Target, the 5' nucleotidase NT5C from an unclassified Paenibacillus: MHIALVDIDNTICQTNEKIYTKVNRIDVDPLSLPQEFFMNNPDVYLDAEPALGAAEKLKEFIEQGNHLFYVTEREAWTKTITEFWFKEHNFPRLPVIYTDDKRRAALRLKATLCIEDDPCELQTLMDLIPALVPAKNYNKSFERRFKDWSSLNLTRVD

Starting nanobody: QVQLVESGGGLVQAGDSLRLSCAASGRTDSDDFRGWFRQALGKEREFVAVIVEEEDSPYYTDSVKGRFTISRDNAKNTVYLQMNSLKPEDTAVYYCARLALEYDQGTGKRTARLYWGQGTQVTVSS

Co-folded model of the target and the binder:
Amino acid sequence: MHIALVDIDNTICQTNEKIYTKVNRIDVDPLSLPQEFFMNNPDVYLDAEPALGAAEKLKEFIEQGNHLFYVTEREAWTKTITEFWFKEHNFPRLPVIYTDDKRRAALRLKATLCIEDDPCELQTLMDLIPALVPAKNYNKSFERRFKDWSSLNLTRVD
Amino acid sequence: QVQLVESGGGLVQAGDSLRLSCAASGRTDSDDFRGWFRQALGKEREFVAVIVEEEDSPYYTDSVKGRFTISRDNAKNTVYLQMNSLKPEDTAVYYCARLALEYDQGTGKRTARLYWGQGTQVTVSS
């Protein structure tokens, strides 16, 4: 049984694809955009496409007896969009932790693993808990990468 | 058309309290959230506090937790920010904001947009 922290942006949804559409450029680093960008463009969260198979796999993990929390660097003003998005895409309704310190959240919740795409977050978590990494061009150096949610199996993560 | 009007700003001394008000005019049935942001001179606008749902589940940025309290009076269509133990670092223009999820019948899609008030200045002198 795991206590898993599940990232939202670019893990269970494709937020960067909507960001690139909004800025109409491919040379922008979405991870470095200021909060003012998102305050002016909150629809990048609303319109993000779900990652294929993620909702069903998360439900399967819950049915297997695991405890899941969403953990996000989104600011809390996005709560209404985030919860509407979960409903629209049939994601399990779980506690959402809005924080810029995922390591502290992992310690407080006694998390046993995380699912996270962001190299900066992974670096803060790697010596604490194992990570499952949705494969992206910017995280190729990390272990336990997966391309397909449907094949993901928590029982092989010690 | 919804308009947000802030009031209650002013000049105070460190340790003082202020209460900001934000009245909304027009229909707000589609309002899912109302909150406060602030912008200090030369800095980006930052989130301060939000009250999102009927259950009164407020959220605060860390620097104001325990000092600021957000509340809502639905009968007056007004949101308040009670600011206690004010510090010089709280000096900023405070903006009321609402997040709207609006249905566009022309496209058949929902859109998300933040709407802003004009701002009210809060200055905390040491």
């Amino acid at each position: 049984m795991h206590i898993a922290l599940v990232d939202i942006d670019n893990t269970i949804c494709q937020t960067n694809e909507k960001i690139y559409t909004k800025v109409n450029r491919i040379d922008v680093d979405p991870l470095s955009l200021p909060q003012e960008f998102f305050m002016n463009n909150p629809d990048v969260y609303l319109d993000a496409e779900p990652a294929l198979g993620a909702a069903e796999k998360l439900k399967e993990f819950i049915e297997q007896g695991n405890h899941l929390f969403y953990v996000t660097e989104r600011e809390a003003w996005t709560k209404t969009i985030t919860e509407f998005w979960f409903k629209e895409h049939n994601f399990p309704r779980l506690p959402v932790i809005y924080t810029d310190d995922k390591r502290r959240a992992a310690l407080r919740l006694k998390a046993t693993l995380c699912i996270e795409d962001d190299p900066c977050e992974l670096q803060t978590l790697m010596d604490l808990i194992p990570a499952l990494v949705p494969a992206k061009n910017y995280n190729k150096s990390f272990e336990r990468r997966f391309k397909d949610w449907s094949s993901l199996n928590l029982t092989r993560v010690d | 058309q919804v308009q947000l009007v802030e009031s209650g700003g002013g000049l105070v001394q460190a340790g003082d309290s202020l209460r900001l008000s934000c009245a909304a005019s027009g229909r707000t049935d589609s309002d899912d959230f109302r909150g406060w942001f602030r912008q200090a001179l030369g800095k980006e606008r930052e989130f301060v506090a939000v009250i999102v749902e009927e259950e009164d589940s407020p959220y605060y940025t860390d620097s104001v937790k325990g000092r600021f309290t957000i509340s809502r009076d639905n009968a007056k269509n007004t949101v308040y920010l009670q600011m206690n133990s004010l510090k010089p670092e709280d000096t900023a223009v405070y903006y009321c904001a609402r997040l709207a999820l609006e249905y566009d019948q022309g496209t058949g899609k929902r859109t998300a947009r933040l709407y802003w008030g004009q701002g009210t200045q809060v200055t905390v002198s040491s």

The site is largely helical. Target M39, P42, W77, I81 and F84 offer nonpolar surface, with charged residues such as D43 and K79 nearby. Residues belong to the nanobody unless marked as the target's, and numbering runs sequentially along each chain. All structures and binding effects here are computed, not measured. Each mutant is compared with the baseline, the best design so far.

What does Y59N/R110K do? Y59 in CDR2 rests against target A76 and Y98, and R110 in CDR3 against target F84.

Prediction: The mutant scores far below the baseline, with no reliable binding pose. Both edits shrink a contacting side chain, but their effects cannot be separated.

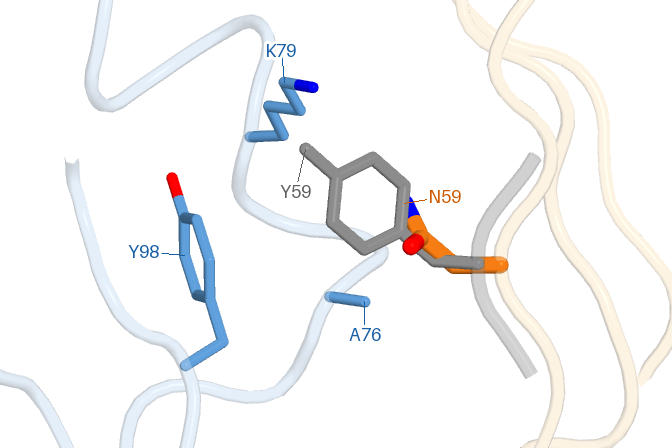
Y59N near target A76, K79 and Y98, with the old side chain gray, the new one orange and target residues blue, as in all close-ups. Only one of the repeated predictions is pictured each time, with dashes for its possible hydrogen bonds; the text follows the consensus of the predictions, so the two can differ.

In CDR1, F33 lies against target W77. How does F33L fare?

Prediction: It is a much poorer predicted binder and cannot be placed with confidence. Leucine is still hydrophobic, so the lost ring may matter in this background, though no contacts confirm that.

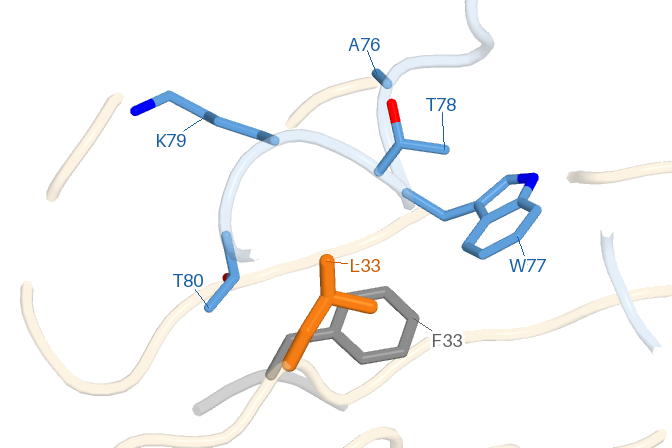
F33L overlaid on the baseline pose, near target A76, W77 and T80.

What happens with R110Y, at the arginine that touches target F84?

Prediction: The edit is predicted to be beneficial and enters the baseline. Y110 keeps the F84 contact, while E44 gains target P34 and L101 gains target L46. A ring plausibly suits this nonpolar surface better than a flexible, positively charged chain.

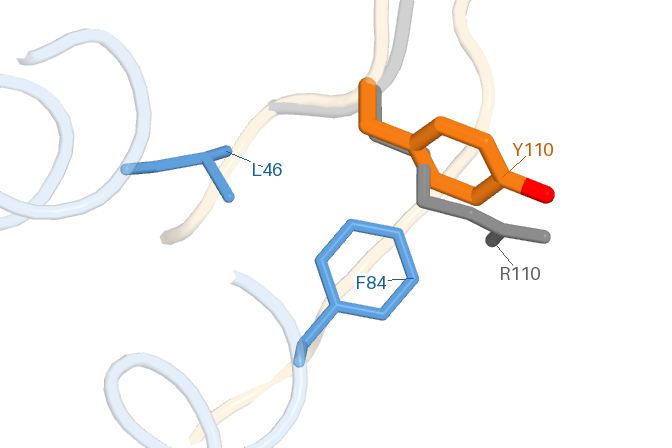
R110Y beside target L46 and F84.

E55 in CDR2 forms a salt bridge with target K79 but sits near the like charge of target E83. L114 in CDR3 contacts target M39 and W77. What follows from E55S/L114V?

Prediction: The pair is predicted to be strongly deleterious, leaving no dependable pose. Serine gives up the charge pair and valine shortens a hydrophobic contact, so either could be responsible.

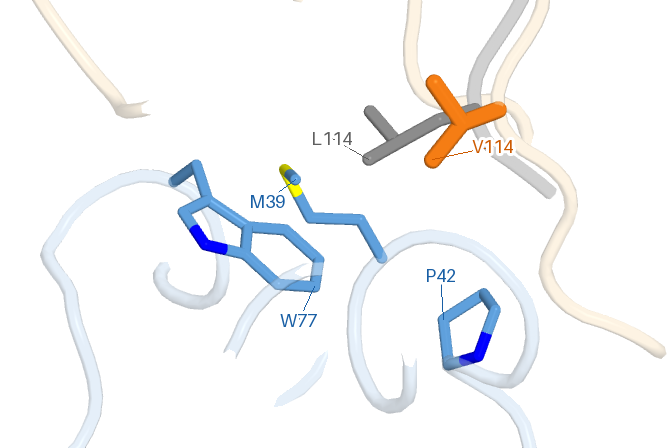
L114V with target M39, P42 and W77.

V52 in CDR2 leans on target K79. What is the effect of V52F?

Prediction: This is a better predicted binder, and F52 is carried forward. It still meets K79, and the broader ring probably covers more of that lysine's hydrocarbon stem.

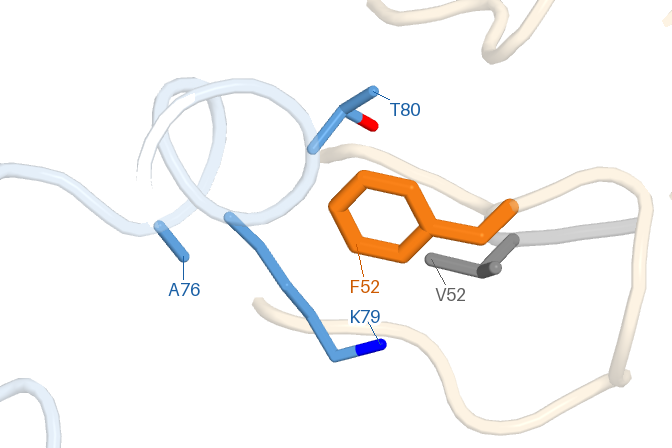
V52F among target A76, K79 and T80.

A112 in CDR3 sits against target P42 and I81, and its backbone hydrogen-bonds to target D43. How does A112R compare?

Prediction: It scores far below the baseline, and no convincing complex forms. Although arginine could in principle pair with D43, the space here is probably too tight for it.

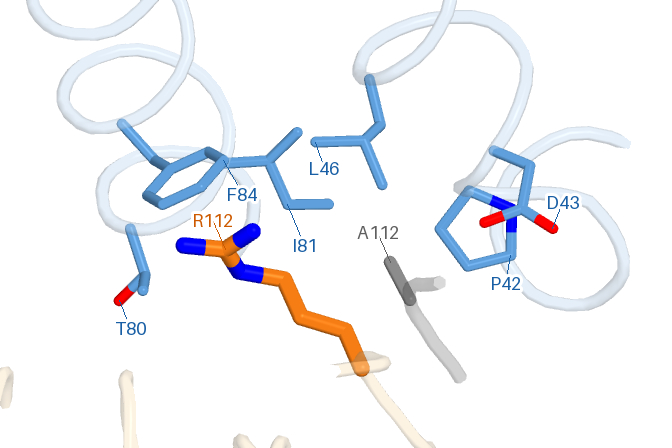
A112R overlaid on the baseline pose, among target P42, D43, L46 and I81.

And Y110L/A112R, which pairs that edit with replacement of the tyrosine on target F84?

Prediction: Again the mutant is a much poorer predicted binder without a settled pose. A112R alone does as much, so little can be learned about leucine at 110.

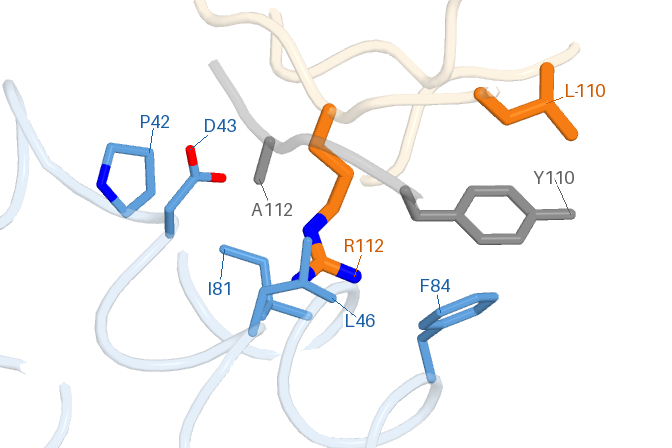
Y110L/A112R overlaid on the baseline pose, near target P42, D43, I81 and F84.

D32 in CDR1 has no steady contact with the target, while L101 in CDR3 touches target L46 and F84. What does D32K/L101I bring?

Prediction: The mutant scores above the baseline and replaces it. K32 reaches target T80, I101 meets target I81 and F84, and R45 gains target E36. Isoleucine's branching may fit the helix face better, but this mutant alone cannot apportion the credit.

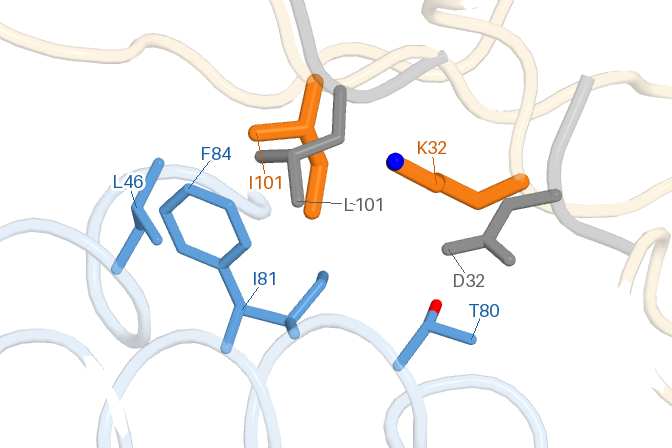
D32K/L101I with target L46, T80, I81 and F84.

Y59 now contacts target A76 and K79, and L114 still lies on target M39 and W77. How does Y59W/L114K do?

Prediction: The combination is predicted to be strongly deleterious, and its placement is uncertain. A charge on the nonpolar patch is a likely cause, though the larger ring at 59 could contribute.

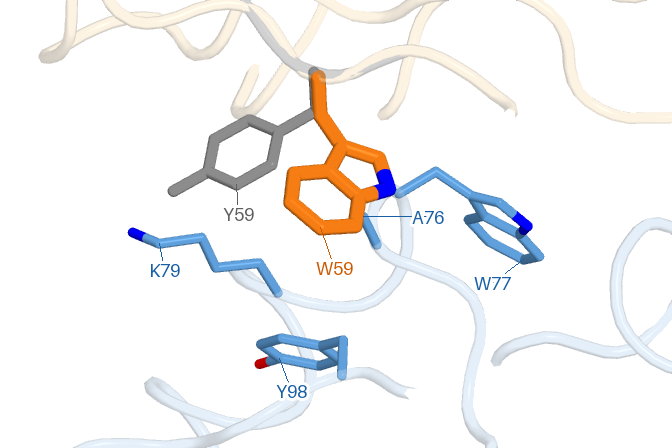
Y59W overlaid on the baseline pose, near target A76, W77, K79 and Y98.

F33 touches target W77, and Y110 spans target F84 and E88. What comes of F33N/Y110D?

Prediction: The pair is predicted to be neutral, and the baseline stands. N33 hydrogen-bonds to target T80 and D110 still touches F84. V50 gains target W77, while R45 loses target E36. The new contacts may offset the lost rings. Evidently position 33 need not be aromatic in this background, and the contacts do not explain why leucine fared so differently earlier.

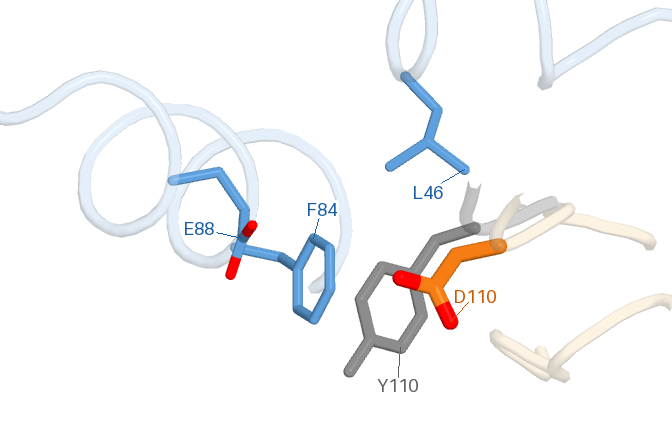
Y110D near target L46, F84 and E88.

What does L114K do by itself, at the leucine between target M39 and W77?

Prediction: It scores far below the baseline, with no trustworthy pose. Burying a charge against methionine and tryptophan is probably costly. This edit suffices to explain the Y59W/L114K result, leaving tryptophan at 59 unjudged.

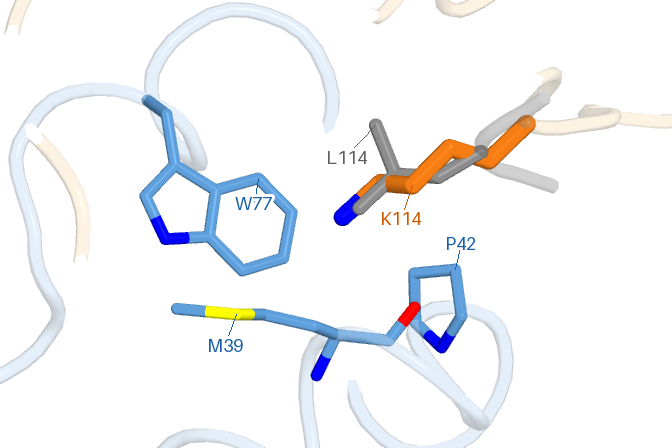
L114K overlaid on the baseline pose, by target M39, P42 and W77.

How does Y59S/Y110M fare, replacing one tyrosine on target A76 and K79 and another on target F84 and E88?

Prediction: It scores about level with the baseline and is not kept. S59 only grazes A76, while M110 holds on to F84. V50 gains target W77, and E55 comes near the like charge of target E83. Neither ring seems essential here, so side-chain size alone is a weak explanation for the Y59N/R110K result.

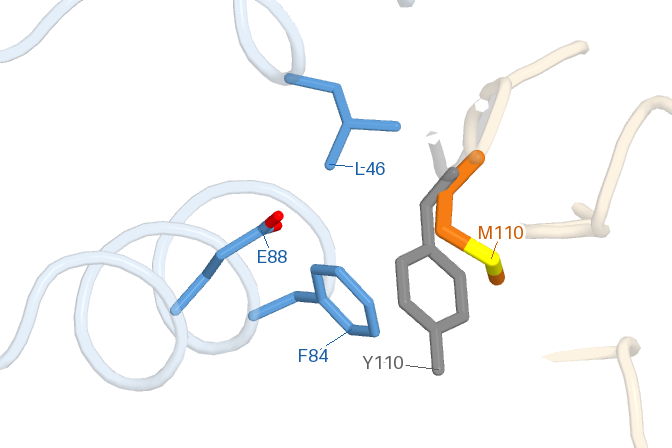
Y110M beside target L46, F84 and E88.

What about L114I, at the contact with target M39 and W77?

Prediction: The edit is predicted to be neutral and is not adopted. I114 keeps both partners, probably because it matches leucine in size and hydrophobicity. V50 gains target W77 and L99 gains target P42, while A112 loses target I81.

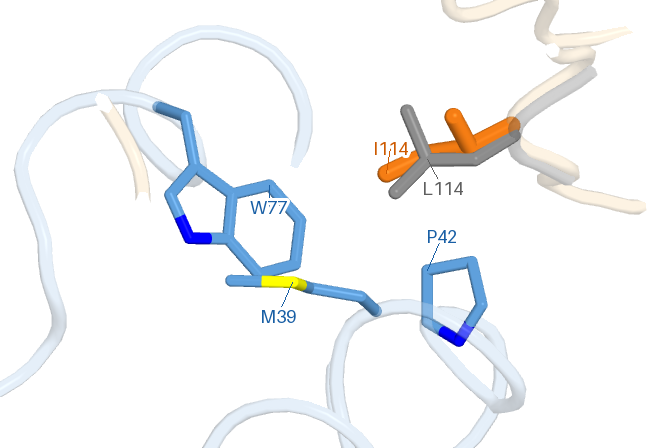
L114I against target M39, P42 and W77.

R113 in CDR3 only brushes target P42. What happens when it changes along with its neighbor, in R113K/L114I?

Prediction: The mutant is neither a better nor a poorer predicted binder, so the baseline stays. K113 is just as marginal, and I114 again meets target M39 and W77. Swapping one positive side chain for another at the rim seems to matter little.

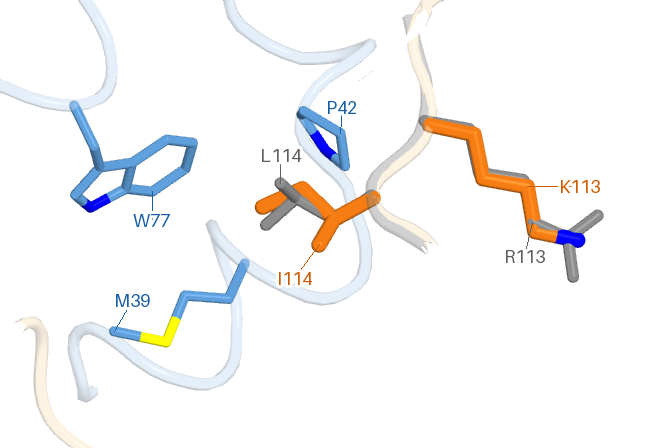
R113K/L114I near target M39, P42 and W77.

What is the effect of A112I, at the alanine on target P42 and I81?

Prediction: It is a poorer predicted binder. I112 adds contacts with target D43 and L46, but I101 loses target I81. More contacts need not mean a better fit: as with arginine, the extra bulk probably crowds the site.

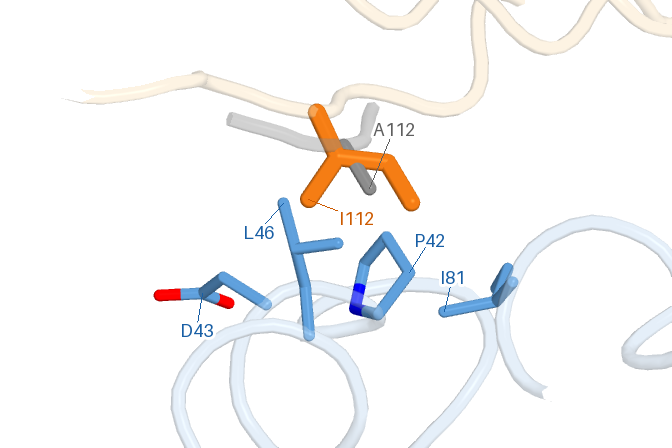
A112I among target P42, D43, L46 and I81.

K32 rests on target T80. What does K32D, restoring the starting residue, do?

Prediction: It scores about the same as the baseline, which keeps K32. D32 hydrogen-bonds to T80, and E55 loses its salt bridge with target K79. Since either charge serves at 32, L101I probably supplied most of the gain from D32K/L101I.

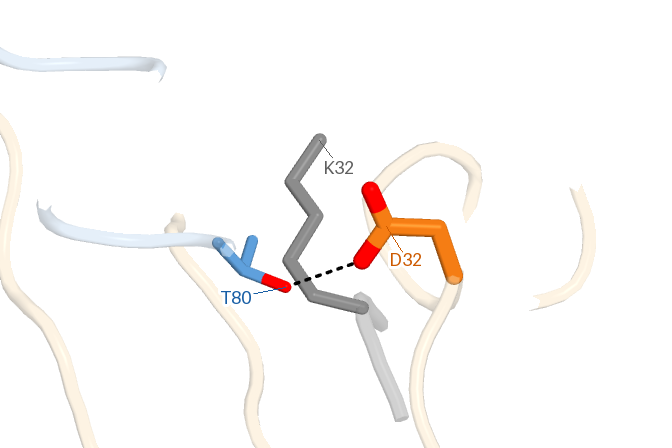
K32D next to target T80.

The best design overall is D32K/V52F/L101I/R110Y, a much better predicted binder than the start, with a confidently modelled interface: QVQLVESGGGLVQAGDSLRLSCAASGRTDSDKFRGWFRQALGKEREFVAVIFEEEDSPYYTDSVKGRFTISRDNAKNTVYLQMNSLKPEDTAVYYCARLAIEYDQGTGKYTARLYWGQGTQVTVSS

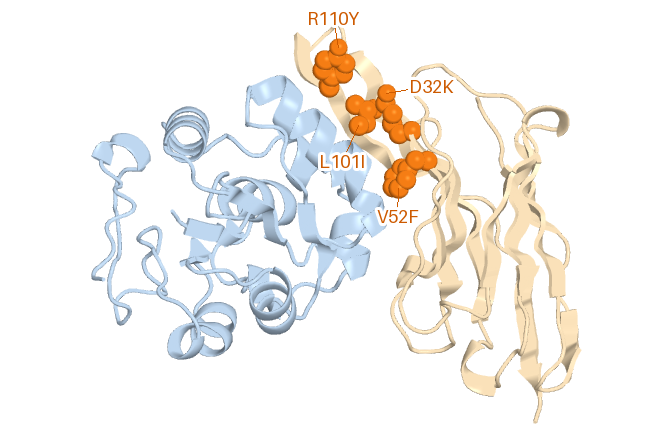
The final complex, with the target pale blue, the nanobody pale orange and side chains that differ from the start as orange spheres.

Against this target, the predictions favor close nonpolar packing. Target M39 and W77 call for leucine or isoleucine at 114, with framework F37, F47 and W116, which go untested, around them. Target P42 and I81 favor a small residue at 112, alanine being the best tried. Isoleucine at 101 appears to suit target I81 and F84, and phenylalanine at 52 suits the surface around target K79. At 110, tyrosine is favored over arginine, although methionine and aspartate are tolerated in paired edits. Positions 32 and 113 look permissive, while results at 33 and 59 vary with the substitution and its background. The predictions argue against bulk at 112, lysine at 114, leucine at 33, and the pairs Y59N/R110K and E55S/L114V.